An arginine standing in a loop gives this site its character: it lies beside a helical surface where two more arginines and two glutamates surround greasy side chains. A binder here must answer charge at the rim and fill a hydrophobic centre. The target is a NIPSNAP family protein from Microbacterium, and the binder is an antibody Fv made of a VH and a VL domain. Both are numbered sequentially along each chain as shown.

Target: MITVHLRYEIDPEQLDAFTEYGREWIRLVTKLGGTHHGYFLPSEGDSDEAFALFTFPSLAEYEAYRSASMVDPECLAAFELARRTRCIRRYERRFLTPLFS

Starting binder: VH: DVQLQESGPSLVKPSQTLSLTCSVTGDSITNYISSWIRKFPGNRLEYMGFVAFEGVTFYNPSLKSRISITRDTSKNQYYLDLNSVTTEDTATYYCANGLLEYWGQGTLVTVSA VL: DIVLTQSPATLSVTPGNSVSLSCRASQSVYTNLHWYQQKSHESPRLLIKYASKLESGIPSRFSGSGSGTDFTLSINSVETEDFGMYFCQQLKKLPFTFGGGTKLEIK

Predicted starting complex, target first:
């Protein structure tokens, strides 16, 4: 199993757009074969930082998910939302071994 | 705000290629999915296809062998080519973004001998 | 392709009255459905995104509801400027598809 950790630097003035982006990706990761553990939005402290975590059975299945997302209409709509609103300034991706128990 | 404007011929002969341009102002087309839609006489709308990020394309299977959608980011324009047209391709053609929120005004193209 | 069936085909209404327009999908589109208004010689105008989200600049008398296969556009207290064609459109599956439209006309 492989867990993907995403750290986002976001535009706080576009938090509503980023929240919509996050809701879509919680569903879309599941649609494309993963398990989403949630988006974590700014609360107290830094206003421009958010996180997401999701898991795939393998790196190969993660790569298949990435390829499928590039042609899936719902995924493409989410990508356009992020680009035109500029809600995501940059992001960092890490691949981790999960320890659930 | 982003604004879209279609341009091209209003009359095309059967068997020719219909070629249209969408000119985009107000933002870069690199931030959008670039779509084409058409409306037939009788108010039927058909999604034709798009060109998206990194040049990924989708074409409606009904048009797959005849359609090409391309873009020129330096001119902030994208294009529709529809080959081997027939009178059934007579329609008003629209350009729009991928979420179909921003539409051009439309251009009527008549295919007639 | 996902077929969208709109009913009624034509709806006659006296200004000030309220109406509801129906859109039914041949398979679930979840909430991935938009509503458009189109007046003669104009491009489509987006009214409702994702079944129920009112687009910026659209009057609050417009509202949308539904999920899955059954969707409704409601216009509370129709005004004379509201007459025209209304289309639903699904964004769940490519190719995106549109309903056949409902013509809203003065009674």
């Amino acid at each position: 199993m492989i867990t993907v950790h995403l750290r986002y630097e976001i535009d706080p003035e576009q938090l509503d757009a980023f929240t919509e982006y996050g809701r879509e990706w919680i569903r879309l990761v599941t649609k494309l074969g993963g398990t989403h553990h949630g988006y974590f939005l700014p609360s107290e402290g830094d206003s421009d930082e958010a996180f997401a975590l999701f898991t795939f059975p393998s790196l190969a299945e993660y790569e298949a998910y990435r390829s499928a997302s590039m042609v899936d209409p719902e995924c493409l709509a989410a990508f356009e939302l992020a680009r035109r609103t500029r809600c995501i300034r940059r992001y960092e991706r890490r691949f981790l071994t999960p320890l659930f128990s | 705000d982003v604004q879209l404007q279609e341009s091209g011929p209003s009359l095309v002969k059967p068997s020719q290629t219909l070629s249209l341009t969408c000119s985009v102002t107000g933002d870069s087309i690199t931030n959008y999915i670039s779509s084409w839609i058409r409306k037939f006489p009788g108010n039927r709308l058909e999604y034709m296809g798009f060109v998206a990020f990194e040049g990924v394309t989708f074409y409606n299977p009904s048009l797959k062998s005849r359609i090409s959608i391309t873009r020129d980011t330096s001119k902030n324009q994208y294009y529709l080519d529809l080959n081997s047209v027939t009178t059934e391709d007579t329609a008003t053609y629209y350009c729009a973004n991928g979420l179909l929120e921003y539409w051009g005004q439309g251009t009527l193209v008549t295919v007639s001998a | 392709d996902i077929v969208l069936t709109q009913s009624p085909a034509t709806l006659s209404v006296t200004p000030g009255n309220s109406v509801s327009l129906s859109c039914r999908a041949s398979q679930s589109v979840y909430t991935n459905l938009h509503w458009y208004q189109q007046k003669s010689h104009e491009s489509p105008r987006l009214l409702i995104k994702y079944a129920s989200k009112l687009e910026s600049g659209i009057p609050s008398r417009f509202s949308g509801s539904g999920s899955g296969t059954d969707f409704t556009l409601s216009i509370n207290s129709v005004e004379t400027e509201d007459f025209g064609m209304y289309f639903c459109q699904q964004l769940k599956k490519l190719p995106f598809t549109f309903g056949g439209g409902t013509k809203l006309e003065i009674k």

The loop arginine is target Arg86. The helices supply Arg83, Arg84, Glu74 and Glu80, along with Met70, Val71, Pro73, Leu76, Ala77 and Phe79. In the starting model, VH Asp27 formed a salt bridge with Arg86, VH Phe50 and Phe53 covered the helical surface, and VL Leu94 and Phe96 packed against Pro73.

Each step altered the parent, meaning the best design so far. The structures and binding effects described here are computed, not measured, and only experiments could confirm them.

**Step 1: VH D27V**

D27V, in CDR-H1, brought a large predicted loss, and the parent was kept. Asp27 had held target Arg86 through a salt bridge. With Val27 the model settled on no reliable placement, so no new contacts can be read. Valine carries no charge to pair with an arginine, which probably contributed, though one lost salt bridge may not account for so large a drop.

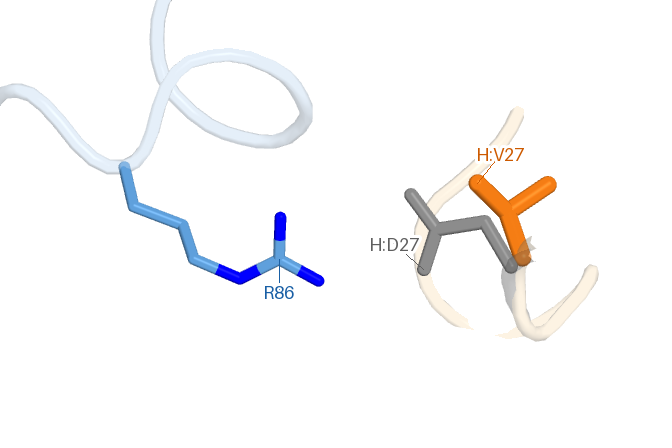
VH D27V laid onto the earlier design's pose, with the old side chain gray, the new one orange and target Arg86 blue. Dashes in these pictures mark polar contacts in a single prediction; the discussion ignores those that don't recur across predictions.

**Step 2: VH G98K**

With G98K, in CDR-H3, predicted binding was far weaker, and the parent stayed unchanged. Gly98 had made a hydrogen bond to target Glu80 through its backbone. Lysine could in principle attract that glutamate, but the model found no dependable arrangement for it. A likely reason is size: a long side chain was introduced where glycine has none.

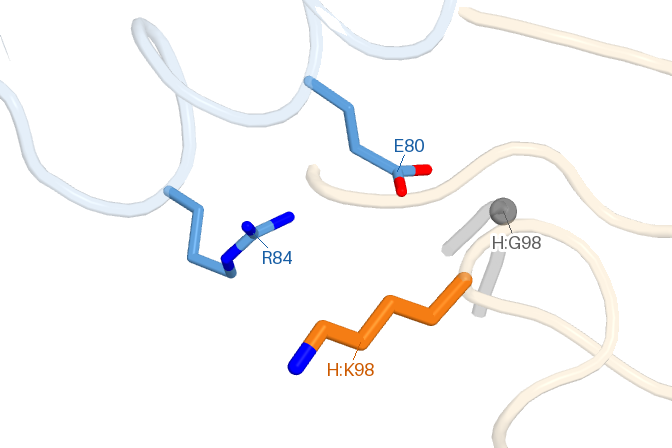
VH G98K, shown with target Glu80 and Arg84.

**Step 3: VH I33V**

I33V, in CDR-H1, improved the modelled interface and became the new parent. Ile33 had packed on target Leu76 while its backbone hydrogen-bonded to Glu80, and Val33 kept both contacts. Elsewhere, VH Val56 now packed on Met70. The slightly smaller side chain may have let the surrounding loops settle closer, while remaining hydrophobic enough for Leu76.

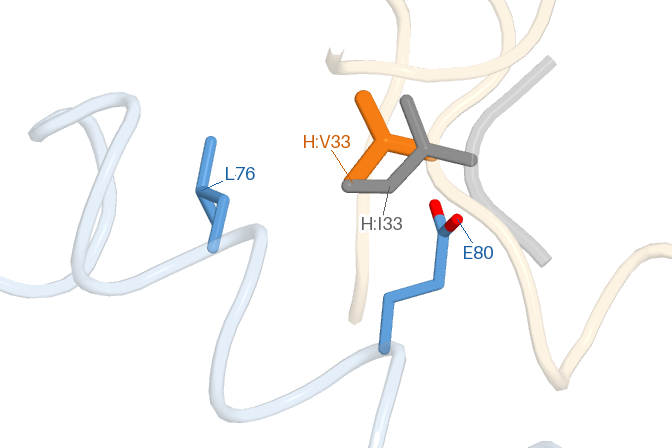
VH I33V, shown with target Leu76 and Glu80.

**Step 4: VH D27S/N97G**

For D27S/N97G, in CDR-H1 and CDR-H3, computed binding went up, and the pair was carried forward. The contacts alone would not have suggested it. Ser27 gave up the salt bridge with target Arg86, and Gly97 gave up a hydrogen bond and packing on Glu80. VH Tyr32 also left Glu80, and Tyr102 lost a hydrogen bond to Arg84. In return, VH Leu99 packed on Leu76, and VH Glu101 no longer sat close to the like-charged Glu80. That relief of repulsion may have helped, but the two mutations were not separated, so neither can claim the gain.

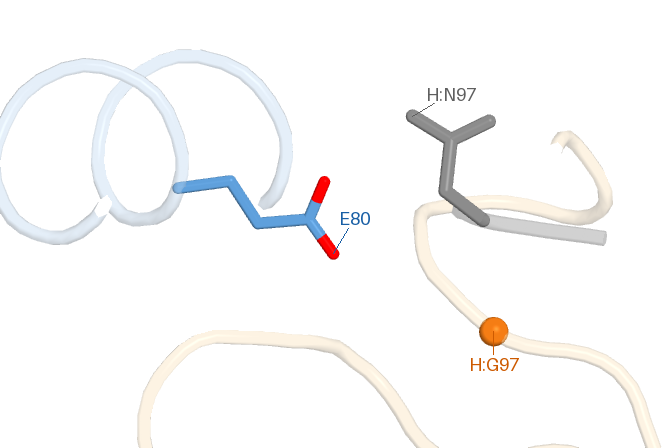
VH N97G, shown with target Glu80.

**Step 5: VH L99V and VL L94F**

L99V in CDR-H3 with L94F in CDR-L3 made the modelled interaction much weaker, so the parent remained in place. Leu99 had packed on target Leu76 and Ala77, and VL Leu94 on Val71. Neither replacement was placed with any certainty. Both stayed hydrophobic, so polarity was not the problem; valine may be too short, or phenylalanine too bulky, but the pair cannot say which mattered.

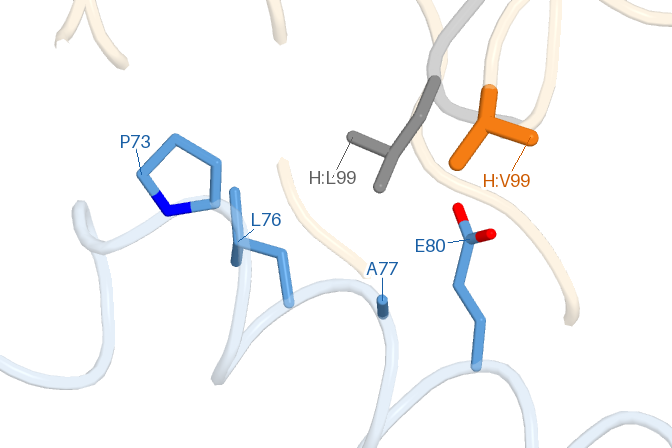
VH L99V laid onto the earlier design's pose, shown with target Pro73, Leu76, Ala77 and Glu80.

**Step 6: VH F50L and VL L94I**

The modelled interface deteriorated badly with F50L in CDR-H2 and L94I in CDR-L3, and neither was kept. Phe50 had packed on target Leu76, whereas Leu50 only grazed it. VL Ile94 likewise kept just a glancing touch on Val71, where Leu94 had packed. Losing the broad aromatic ring at position 50 plausibly thinned the hydrophobic contact, though the share due to each mutation is unknown.

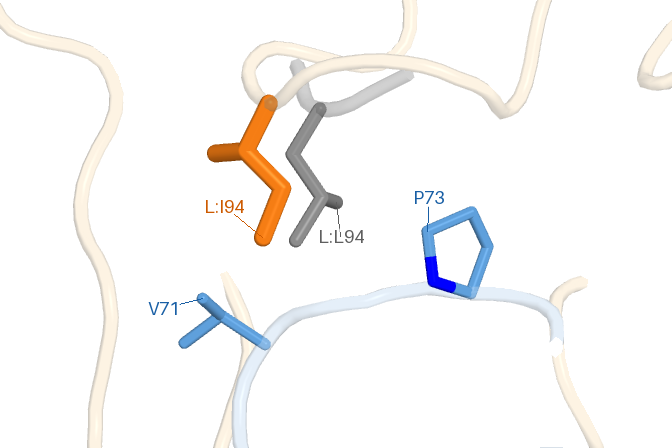
VL L94I, shown with target Val71 and Pro73.

**Step 7: VH Y32F/F50I**

Y32F/F50I, in CDR-H1 and CDR-H2, gave a predicted loss, and the parent carried on unaltered. Phe32 packed on target Glu80 instead of Arg84, the residue Tyr32 had covered. Ile50 made only slight contact with Leu76. VH Ala52 moved onto Leu76, but VH Leu99 left it. As with leucine, a smaller aliphatic side chain at position 50 seems to have filled the space less well than phenylalanine, although Y32F may share the blame.

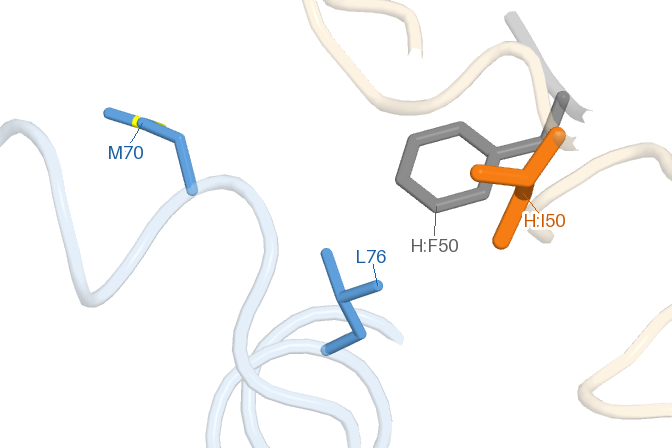
VH F50I, shown with target Met70 and Leu76.

**Step 8: VH F53W and VL Y50W**

Predicted binding was weaker with F53W in CDR-H2 and Y50W in CDR-L2, and the parent was retained. Trp53 packed on the same target residues as Phe53: Leu76, Phe79, Glu80 and Arg83. At VL position 50, tyrosine and tryptophan alike made only marginal contact with Ala77. VL Asn32 gained packing on Glu74, while VH Glu101 came close to Glu80, acid against acid. That repulsion may have cost something, but the contacts do not fully explain the result.

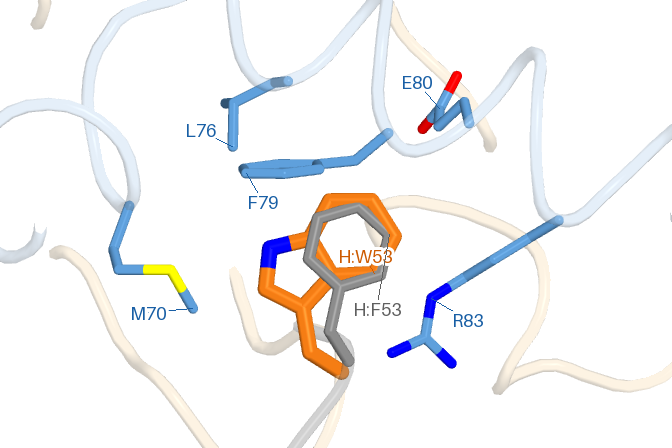
VH F53W, shown with target Met70, Leu76, Phe79, Glu80 and Arg83.

**Step 9: VL F96D**

F96D, in CDR-L3, caused a large predicted loss and was dropped. Phe96 had packed on target Pro73. Asp96 left the model without a trustworthy pose. The likely reason is polarity: a charged carboxylate is a poor substitute for an aromatic ring against proline.

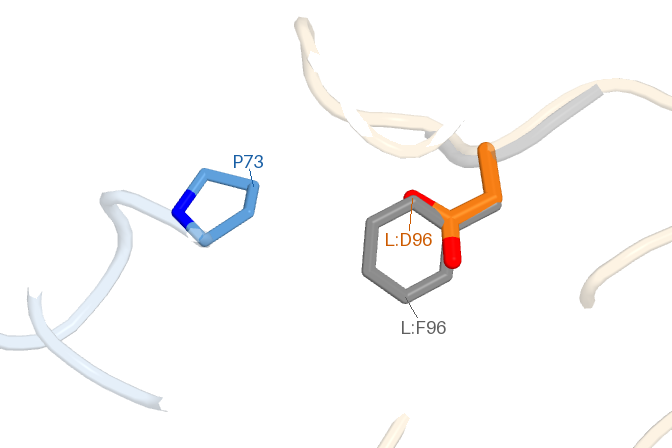
VL F96D laid onto the earlier design's pose, shown with target Pro73.

**Step 10: VH F50W**

Computed binding went down sharply with F50W, in CDR-H2, leaving the parent as it was. Trp50 still packed on target Leu76 and added Val71. However, VH Val56 lost Met70 and VH Leu99 lost Leu76. The larger ring system probably displaced its neighbours, so its own extra contact came at the expense of theirs.

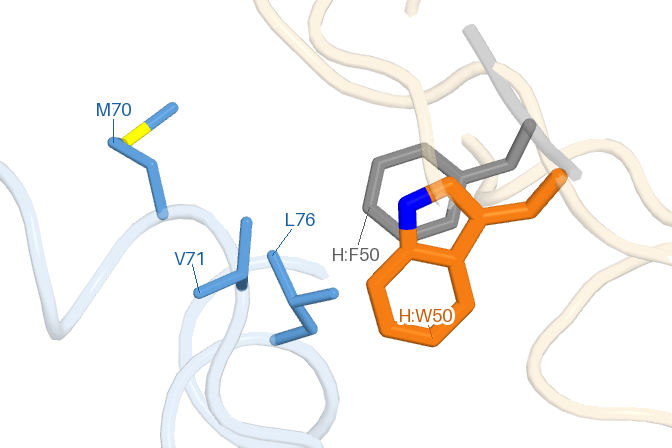
VH F50W, shown with target Met70, Val71 and Leu76.

**Step 11: VH S27D/S34N**

S27D/S34N, both in CDR-H1, strengthened the modelled interaction and set a new parent. Asp27 restored the salt bridge with target Arg86 that Ser27 could not make. Neither Ser34 nor Asn34 had a lasting contact with the target. VH Tyr102 regained its hydrogen bond to Arg84 and packed on it as well. Opposite charges at position 27 offer a reasonable explanation, but any indirect effect of Asn34 was not isolated.

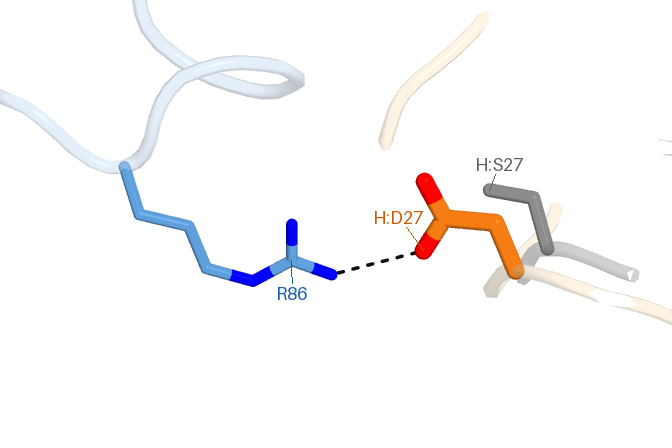
VH S27D, shown with target Arg86.

**Step 12: VH N31Q/F53K**

With N31Q/F53K, in CDR-H1 and CDR-H2, the modelled interface became far worse, and the parent was left standing. Gln31 still packed on target Arg83. Lys53 kept Phe79 and reached Met70, but lost Leu76, Glu80 and Arg83. VH Asp27 gained a salt bridge with Arg83, while the backbone hydrogen bond from VH Thr30 to Arg83 disappeared. VH Tyr32 moved from Arg84 to Arg83, Val33 lost its packing on Glu80, and Glu101 drew near that glutamate. Replacing an aromatic ring with a positive charge near arginines is a plausible cause, with N31Q's part unresolved.

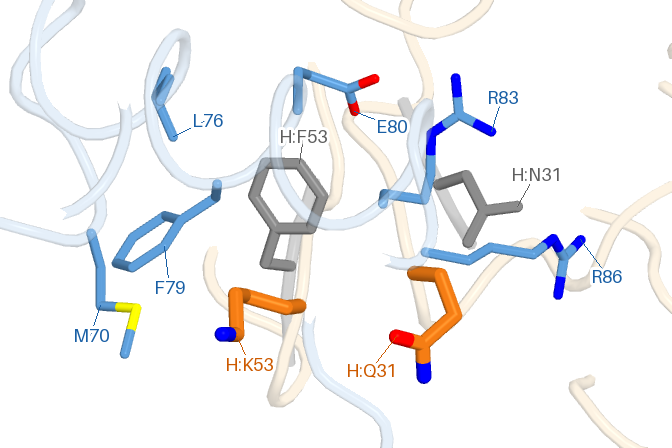
VH N31Q/F53K, shown with target Met70, Leu76, Phe79, Glu80, Arg83 and Arg86.

**Step 13: VH N31D and VL L94Y**

N31D in CDR-H1 with L94Y in CDR-L3 produced a large predicted loss, and the parent was not replaced. Asp31 packed on target Arg83 and formed a salt bridge with Arg86, but VH Asp27 lost its own. VH Glu54 exchanged packing on Met70 for a salt bridge with Arg83. VL Tyr94 packed on Val71, Pro73 and Leu76, while VH Leu99 left Leu76. The new acid seems to have taken over an existing charge pairing rather than added one, though this does not explain the full size of the drop.

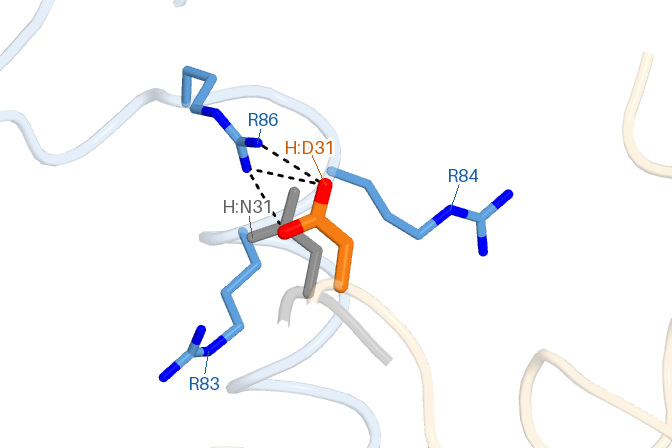
VH N31D, shown with target Arg83, Arg84 and Arg86.

**Step 14: VH D27Y/F53T**

D27Y/F53T, in CDR-H1 and CDR-H2, made predicted binding much weaker, and the parent was kept. Tyr27 lost the salt bridge with target Arg86, and Thr53 lost all the packing of Phe53. The backbone hydrogen bond to Arg83 passed from VH Thr30 to Asn31. VH Tyr32 left Arg84, Val33 no longer packed on Glu80, and two like-charge approaches appeared: VH Glu101 to Glu80 and VL Lys49 to Arg84. Losing a charge partner and a large hydrophobic surface together fits the outcome, without dividing it between them.

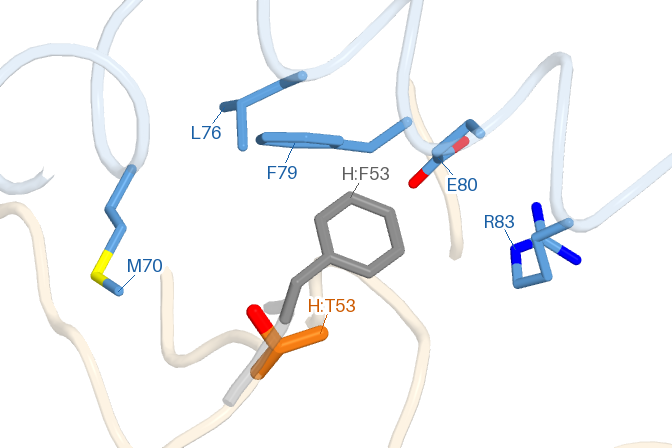
VH F53T, shown with target Met70, Leu76, Phe79, Glu80 and Arg83.

**Step 15: VH L99Y and VL F96S**

L99Y in CDR-H3 with F96S in CDR-L3 led to a steep predicted loss, and the parent again stayed. Leu99 had packed on target Leu76 and Ala77, and VL Phe96 on Pro73. Neither new residue could be placed reliably. Serine is small and polar, so it probably could not replace phenylalanine's packing, but tyrosine's contribution remains open.

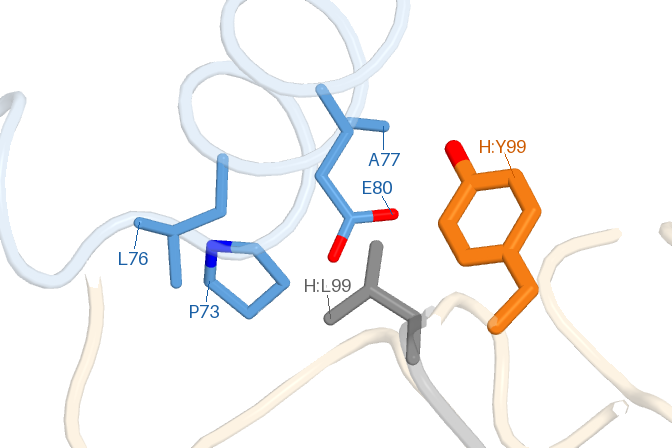
VH L99Y laid onto the earlier design's pose, shown with target Pro73, Leu76, Ala77 and Glu80.

**What this target wants from a binder**

The best design was the parent set at step 11. It differed from the start by VH I33V, S34N and N97G, with Asp27 back in its original place, and its predicted binding was far stronger than the starting design's.

Final binder: VH: DVQLQESGPSLVKPSQTLSLTCSVTGDSITNYVNSWIRKFPGNRLEYMGFVAFEGVTFYNPSLKSRISITRDTSKNQYYLDLNSVTTEDTATYYCAGGLLEYWGQGTLVTVSA VL: DIVLTQSPATLSVTPGNSVSLSCRASQSVYTNLHWYQQKSHESPRLLIKYASKLESGIPSRFSGSGSGTDFTLSINSVETEDFGMYFCQQLKKLPFTFGGGTKLEIK

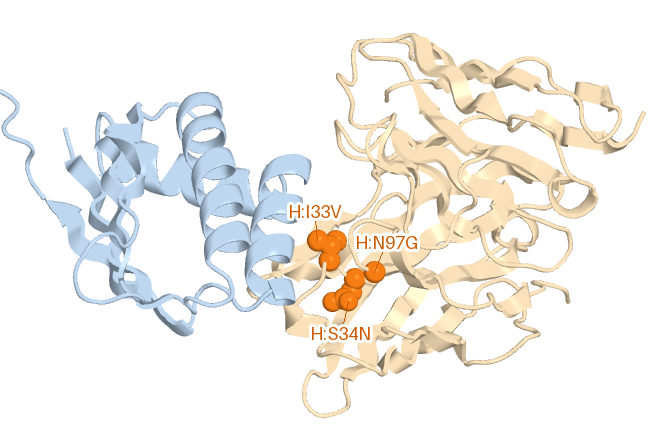
The whole final complex, with the target pale blue, the binder pale orange and the side chains that differ from the start as orange spheres.

The predictions favor a hydrophobic centre framed by matched charges. At VH position 50, phenylalanine suited Leu76 and Val71 best: tryptophan failed alone, and leucine and isoleucine failed in pairs. Phenylalanine was also favored at VH 53, where tryptophan, lysine and threonine all lost, each alongside another mutation. Valine at VH 33 kept the contacts with Leu76 and Glu80. Leucine at VH 99 and VL 94 remained the best choice tried, though its replacements were never tested alone. VL 96 called for an aromatic facing Pro73; aspartate there failed by itself.

At the rim, an acid at VH 27 suited Arg86. Valine failed alone, while serine was tolerated alongside N97G, so the salt bridge looks helpful rather than indispensable. VH Glu101 paired with Arg84, but should be kept from crowding Glu80. Glycine was favored at VH 98 over the one alternative tried, lysine, and was accepted at 97.

The features to avoid are a positive charge facing the arginines, polar replacements for the packing aromatics, and oversized rings that push neighbours away. A new contact was no guarantee of a better prediction when it cost the binder older ones.